Engineer: The target is shikimate kinase: MADERNNIVLIGMPGAGKSTIGVLLAKQLAKNFVDTDVIIQSVEGRTLQHIVDHEGHLALRAIEERELTQLSLSNHIIATGGSAAYSERAMAALRRNGVIVYLKVGYPTLARRVTNLGSRGIAKAAHQTLADVFAERIPLYEQHADIVIDCDSLNQEQIVESICTALGNHPHRQ

The starting design is this minibinder: DDDDDDEDEVEKAIAPFLANALKTLAKILDDGDDDVDDDVIEDFLWQILQNAKSIREIFLERRRRRREQ

The predicted pose of the binder on its target:
Amino acid sequence: MADERNNIVLIGMPGAGKSTIGVLLAKQLAKNFVDTDVIIQSVEGRTLQHIVDHEGHLALRAIEERELTQLSLSNHIIATGGSAAYSERAMAALRRNGVIVYLKVGYPTLARRVTNLGSRGIAKAAHQTLADVFAERIPLYEQHADIVIDCDSLNQEQIVESICTALGNHPHRQ
Amino acid sequence: DDDDDDEDEVEKAIAPFLANALKTLAKILDDGDDDVDDDVIEDFLWQILQNAKSIREIFLERRRRRREQ
Repeated sequence: MADERNNIVLIGMPGAGKSTIGVLLAKQLAKNFVDTDVIIQSVEGRTLQHIVDHEGHLALRAIEERELTQLSLSNHIIATGGSAAYSERAMAALRRNGVIVYLKVGYPTLARRVTNLGSRGIAKAAHQTLADVFAERIPLYEQHADIVIDCDSLNQEQIVESICTALGNHPHRQ
Repeated sequence: DDDDDDEDEVEKAIAPFLANALKTLAKILDDGDDDVDDDVIEDFLWQILQNAKSIREIFLERRRRRREQ
């Protein structure tokens, strides 16, 4: 019973590489993988951007809270949407069976990666810039993280290795 | 009766995801035709399959819980 937290939950800004790193990590650790944005879109039958455009960003966050709170998975890498950290209930539910890993990426790197704010389904108020969202969310990610990985200056392989080292489960290839 | 609706529900949940994923794959193949690494394609395909499996697992578990209540 000592190792019941067998999920790894990735949090971070849009453009932090949660799905890409999540896939690599899942392969390395022989875990399953899911992107919670895909769950939301499947349940709702529409894109995240459609939800934001027609019902607003707070409606998307409410849907996200409901879906993540109900989530019952094991042995998964769970890549979360960038707004999951707004919900204490969702984060508590994810932490129940998982370790929360914050993929920290500096704003200049995110600005280069995230060029289509209006089409990415980012749960933000219409007037907010990426910089506004960054400033608002960083304290939330830091608050909820069990592990913080500073991804700047690391390639994908190095990021995966850093996560495994922090978890204390570094697969050895003999 | 619910069995037919539940299977249809799972298929309806997965079909839009697969359609969107195939559009993304087609774009990757078109835009990166000279430089796309086979590993990138394999990882993307793996991700598609994993998400579909996890979505199916989630919907089946939710159906099970509804029937027990």

Where does it sit?

Analyst: All structures and binding outcomes here are predictions from modelling, not measurements. The binder lays its second helix across a target strand, N32 to D35, and the helices beside it. Binder W46 and Q47 cover target V23 and F33, while binder Q50, N51 and S54 hydrogen-bond to the strand's backbone. Further along, binder I55, I58 and F59 meet a largely nonpolar patch that includes target V38, I39, V43 and L73. From the first helix, binder F17 reaches target V38. The best design so far serves as the template for each variant.

Engineer: How would you characterise the impact of R62K on the bound state?

Analyst: The bound state is predicted to be stabilised. Near the end of the binder's second helix, R62 forms a salt bridge with target E67. Lysine keeps it and adds a hydrogen bond to target Q70, and binder R65 gains one to the Q70 backbone. The smaller charged group may fit better between these polar partners. R62K enters the template.

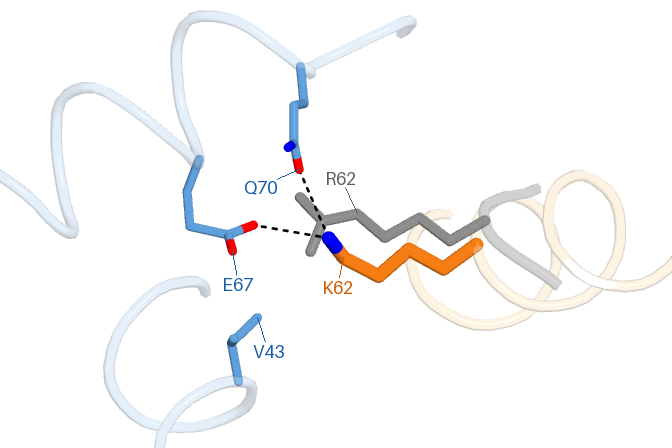
R62K near target V43, E67 and Q70, with the old side chain gray, the new one orange and the target's residues blue. The close-ups each come from a single predicted structure, whose polar contacts are dashed; the discussion ignores those that don't recur across predictions.

Engineer: Any binding benefit from Q50M with N51H?

Analyst: None. The pair is a large predicted liability, leaving no reliable bound structure. In the template, both binder residues lean against target F33, with Q50 hydrogen-bonding to its backbone and N51 to that of target D35. Methionine cannot make such a bond, and histidine's ring may fit poorly against the strand, but their effects cannot be separated.

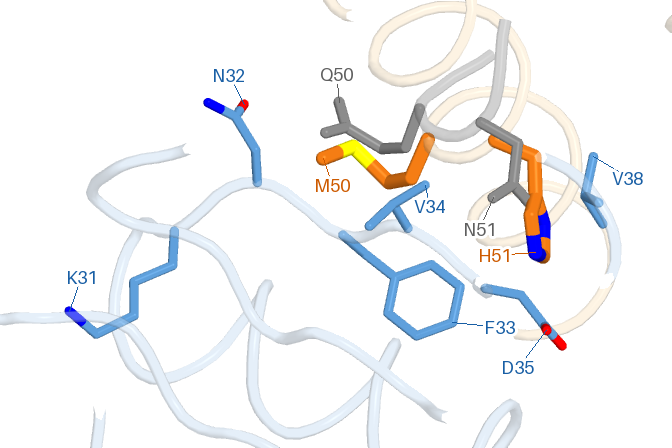
Q50M and N51H beside the target strand, including F33, V34 and D35.

Engineer: Comment on whether F59Y favours or disfavours binding to the target.

Analyst: It strongly disfavours predicted binding, and the model cannot place the binder with confidence. Binder F59 rests against target S42 and V43. Tyrosine adds only a hydroxyl, so I infer that the ring's tip lacks either room or a partner for a polar group. The template keeps F59.

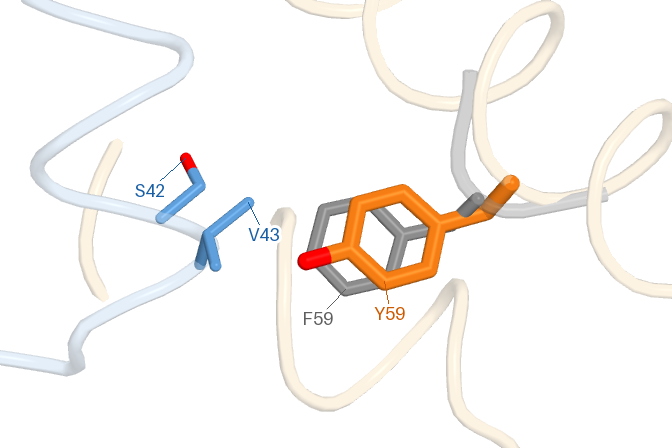
F59Y next to target S42 and V43.

Engineer: What does Q50G do to the bound state?

Analyst: It destabilises it severely in the prediction, and no dependable complex emerges. Glycine removes the side chain that touches target F33 and bonds to its backbone. It also favours helices poorly, so it may loosen the binder in the middle of its contact surface.

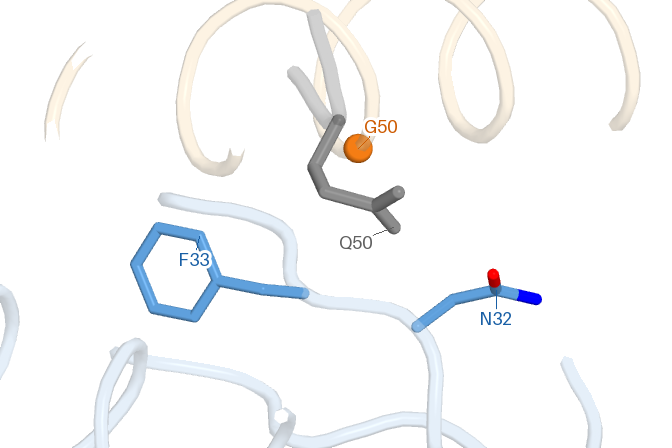
Q50G opposite target N32 and F33.

Engineer: Is there a binding benefit from Q50A with I58V?

Analyst: Yes, a predicted benefit. Binder A50 gives up the hydrogen bond but still touches target F33. Binder V58 stays against target I39 and L73 while losing L71. Fewer contacts don't explain a gain, and neither mutation can take the credit alone. Still, the glutamine's bond is evidently dispensable here, which suggests that glycine's trouble is lost packing or helix stability. Both mutations join the template.

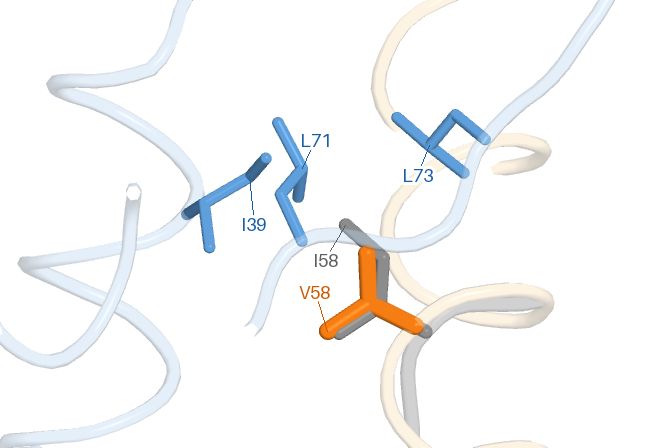
I58V among target I39, L71 and L73.

Engineer: Does W46F with F59L favour or disfavour binding?

Analyst: It does neither, with predicted binding about level. Binder F46 still covers target V23, A26 and K27 but no longer reaches F33, and binder L59 holds target V43 but not S42. Elsewhere, binder I55, V58 and K62 pick up target I39, L71 and V43 respectively. Binder A13 loses its backbone hydrogen bond to target S42, and binder N51 loses touch with target V38. Gains and losses plausibly cancel, and the template stays as it is.

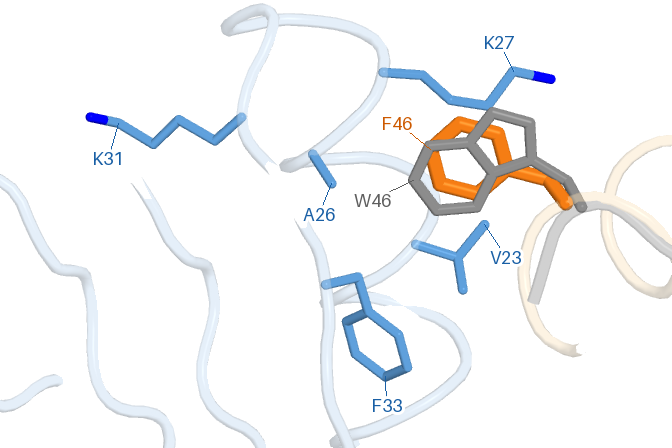
W46F beside target V23, A26, K27 and F33.

Engineer: How would you characterise the impact of D6E?

Analyst: The modelled bound state is essentially unaltered. Position 6 lies in the acidic start of the binder's first helix, and neither residue makes lasting contact with the target. The charge is also conserved, so little change is unsurprising. The template retains D6.

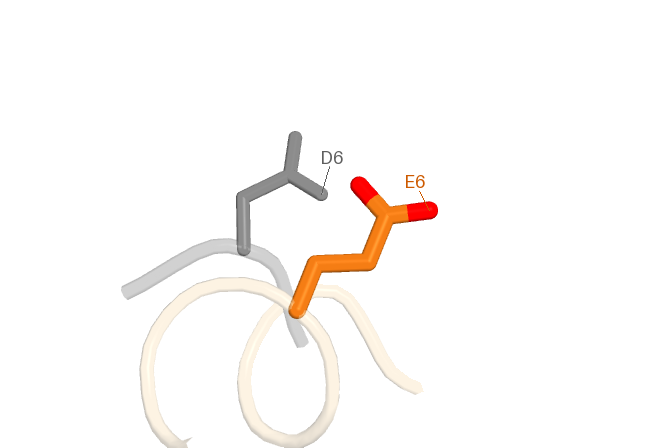
D6E, with no target residue close enough to be drawn.

Engineer: Any benefit from D43Y with F59A?

Analyst: None. Predicted binding suffers badly, with no trustworthy placement of the binder. Tyrosine removes the charge that pairs binder D43 with target K27, while alanine strips away the ring covering target S42 and V43. These contacts lie toward opposite ends of the interface, and either loss could be responsible.

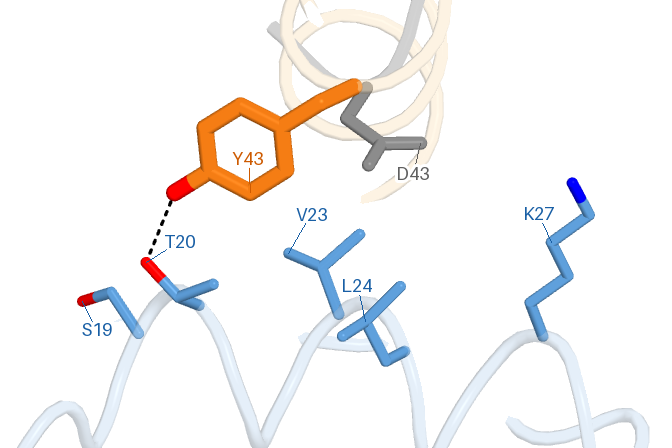
D43Y near target V23, L24 and K27.

Engineer: Comment on whether K53R with F59R favours binding.

Analyst: It is predicted to disfavour it heavily, and no convincing complex forms. Binder K53 only grazes target N32, and arginine preserves its charge. F59R is the more drastic change, putting a charge where a nonpolar ring meets target V43. That makes it my suspect, although this variant doesn't isolate it.

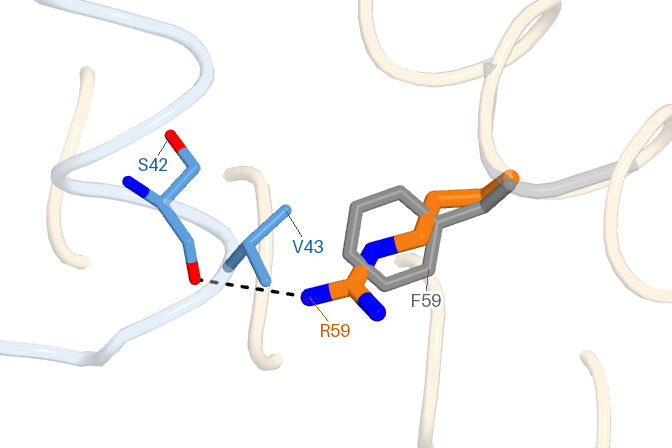
F59R facing target S42 and V43.

Engineer: What is the impact of N51G with I55L on the bound state?

Analyst: The modelled bound state is greatly destabilised, leaving the binder's position uncertain. Glycine removes binder N51's hydrogen bond to target D35 and its contact with F33 and V38, and may weaken the helix. One turn along, leucine reshapes the nonpolar side chain facing target V38 and S42. This variant alone cannot apportion the damage.

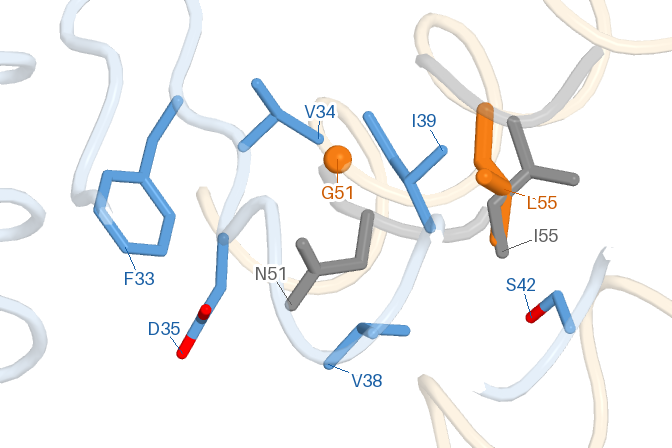
N51G and I55L across from target F33, D35, V38, I39 and S42.

Engineer: Does binding gain anything from W46Y with N51F?

Analyst: No, the pair is a major predicted liability and gives no credible bound arrangement. Tyrosine offers a smaller ring than binder W46 for the surface from target V23 to F33. Phenylalanine at binder position 51 is bulky and cannot hydrogen-bond to the D35 backbone. Since a smaller ring at 46 is tolerated in the W46F variant, I lean toward N51F as the cause, though tyrosine's hydroxyl could matter too.

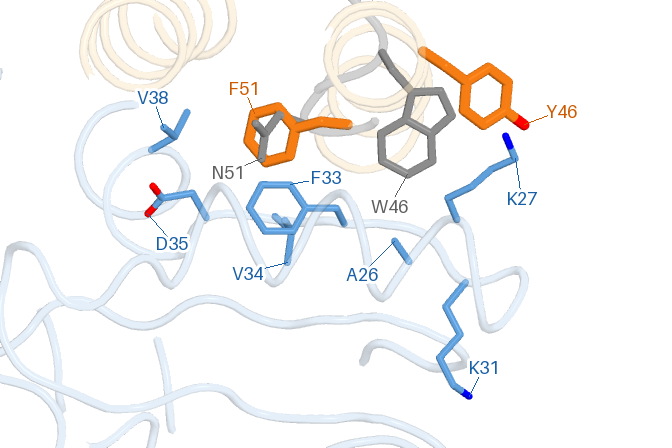
W46Y and N51F along target A26, K27, F33, D35 and V38.

Engineer: Is F17A with V58L favourable or unfavourable for binding?

Analyst: Strongly unfavourable in the model, which finds no well-defined complex. Alanine removes the ring through which the binder's first helix touches target V38, and which may also brace the binder's own fold. Leucine at 58 is longer than valine and branches differently, so it could crowd target I39 and L73. Either or both may be to blame.

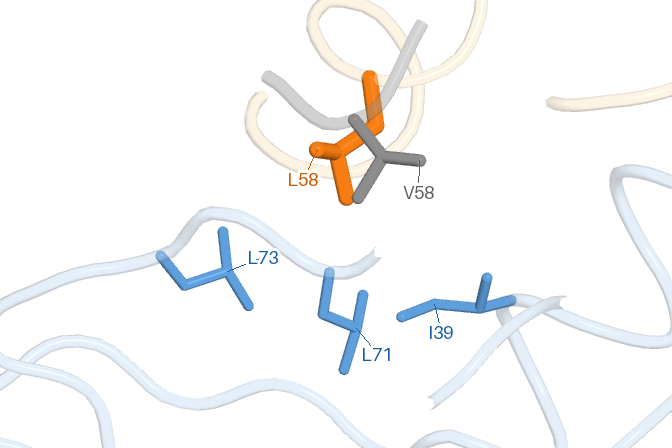
V58L beside target I39, L71 and L73.

Engineer: How does the bound state respond to N51Q with E61L?

Analyst: It is sharply destabilised in the prediction, and the binder has no assured placement. Glutamine keeps binder N51's amide but extends it by a carbon, perhaps overshooting the target D35 backbone. E61L swaps a charged binder residue touching target S72 for a nonpolar one. Every variant so far that replaces N51 fares very poorly, but each carries a second mutation, so the case against changing it is circumstantial.

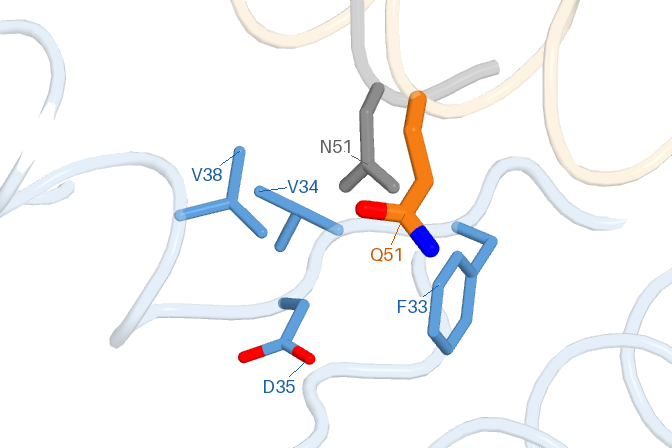
N51Q near target F33, V34, D35 and V38.

Engineer: Any binding benefit from Q47R?

Analyst: None. It's a predicted liability, though the complex still forms. Binder R47 touches target V23 and F33 just as glutamine does, so the contacts don't explain the decline. A long, charged side chain may be less suited to that nonpolar surface. The template keeps Q47.

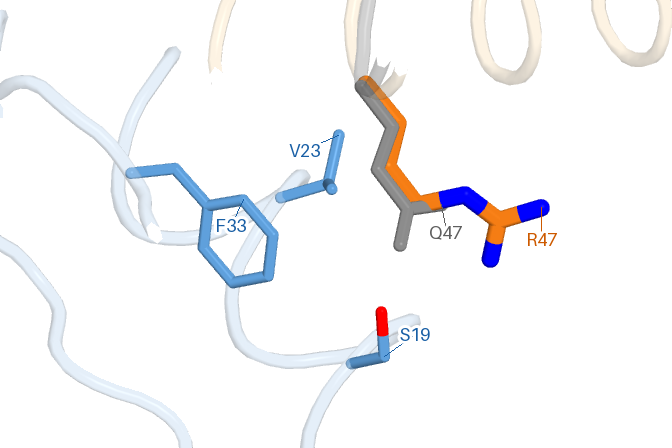
Q47R next to target S19, V23 and F33.

Engineer: Comment on whether F17Y with I55L favours or disfavours binding.

Analyst: It favours predicted binding. Binder Y17 maintains the aromatic contact with target V38, and binder L55 adds target I39 to V38 and S42. Binder A13 loses its backbone hydrogen bond to target S42. Fuller coverage of the nonpolar patch may outweigh that, though the credit belongs to the pair. Leucine's fit here also points to N51G as the likelier problem in the earlier I55L variant. Both mutations are carried forward.

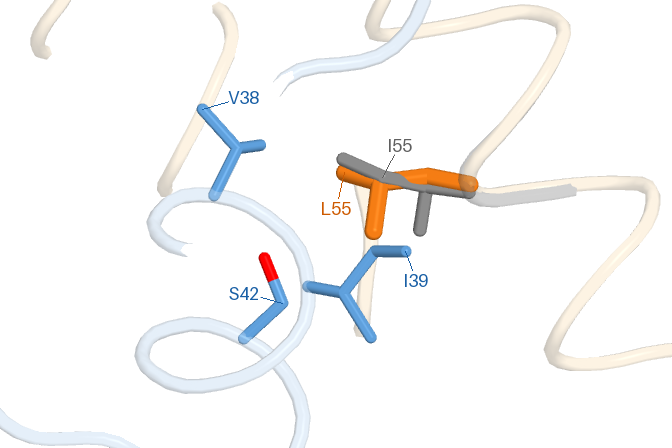
I55L against target V38, I39 and S42.

Engineer: Which design is best overall?

Analyst: That last variant, which carries F17Y, Q50A, I55L, I58V and R62K and is predicted to bind far better than the start, with a confidently modelled interface: DDDDDDEDEVEKAIAPYLANALKTLAKILDDGDDDVDDDVIEDFLWQILANAKSLREVFLEKRRRRREQ

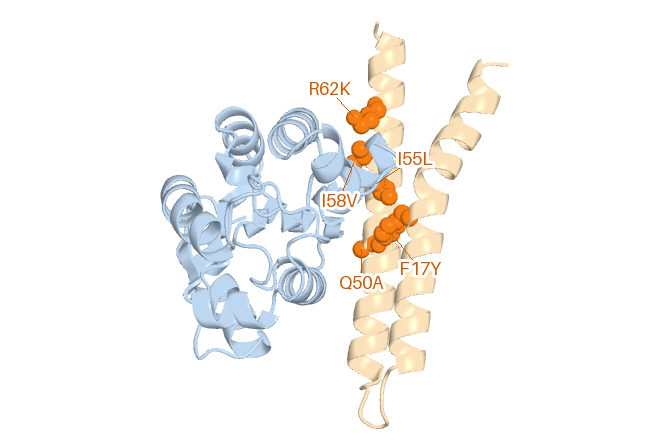
The final complex, with the target pale blue, the binder pale orange and side chains that differ from the start as orange spheres.

Engineer: So what does this target want from a binder?

Analyst: The predictions favour a helix that combines nonpolar packing with hydrogen bonds to the target strand. On the binder, that means an aromatic residue at 46 over target V23, glutamine at 47, and alanine at 50 against target F33. N51 and S54 supply the bonds to the strand's backbone.

For the target patch around V38, I39, V43 and L73, they favour tyrosine at binder position 17 with leucine at 55, valine at 58 alongside A50, and phenylalanine at 59, where leucine is tolerated together with W46F. Toward the ends, binder D43 pairs with target K27, and lysine at 62 engages target E67 and Q70.

They argue against glycine at 50, arginine at 47 and tyrosine at 59. On the weaker evidence of paired mutations, they also discourage replacing N51, putting alanine or arginine at 59, and removing the ring at 17 or the charge at 43.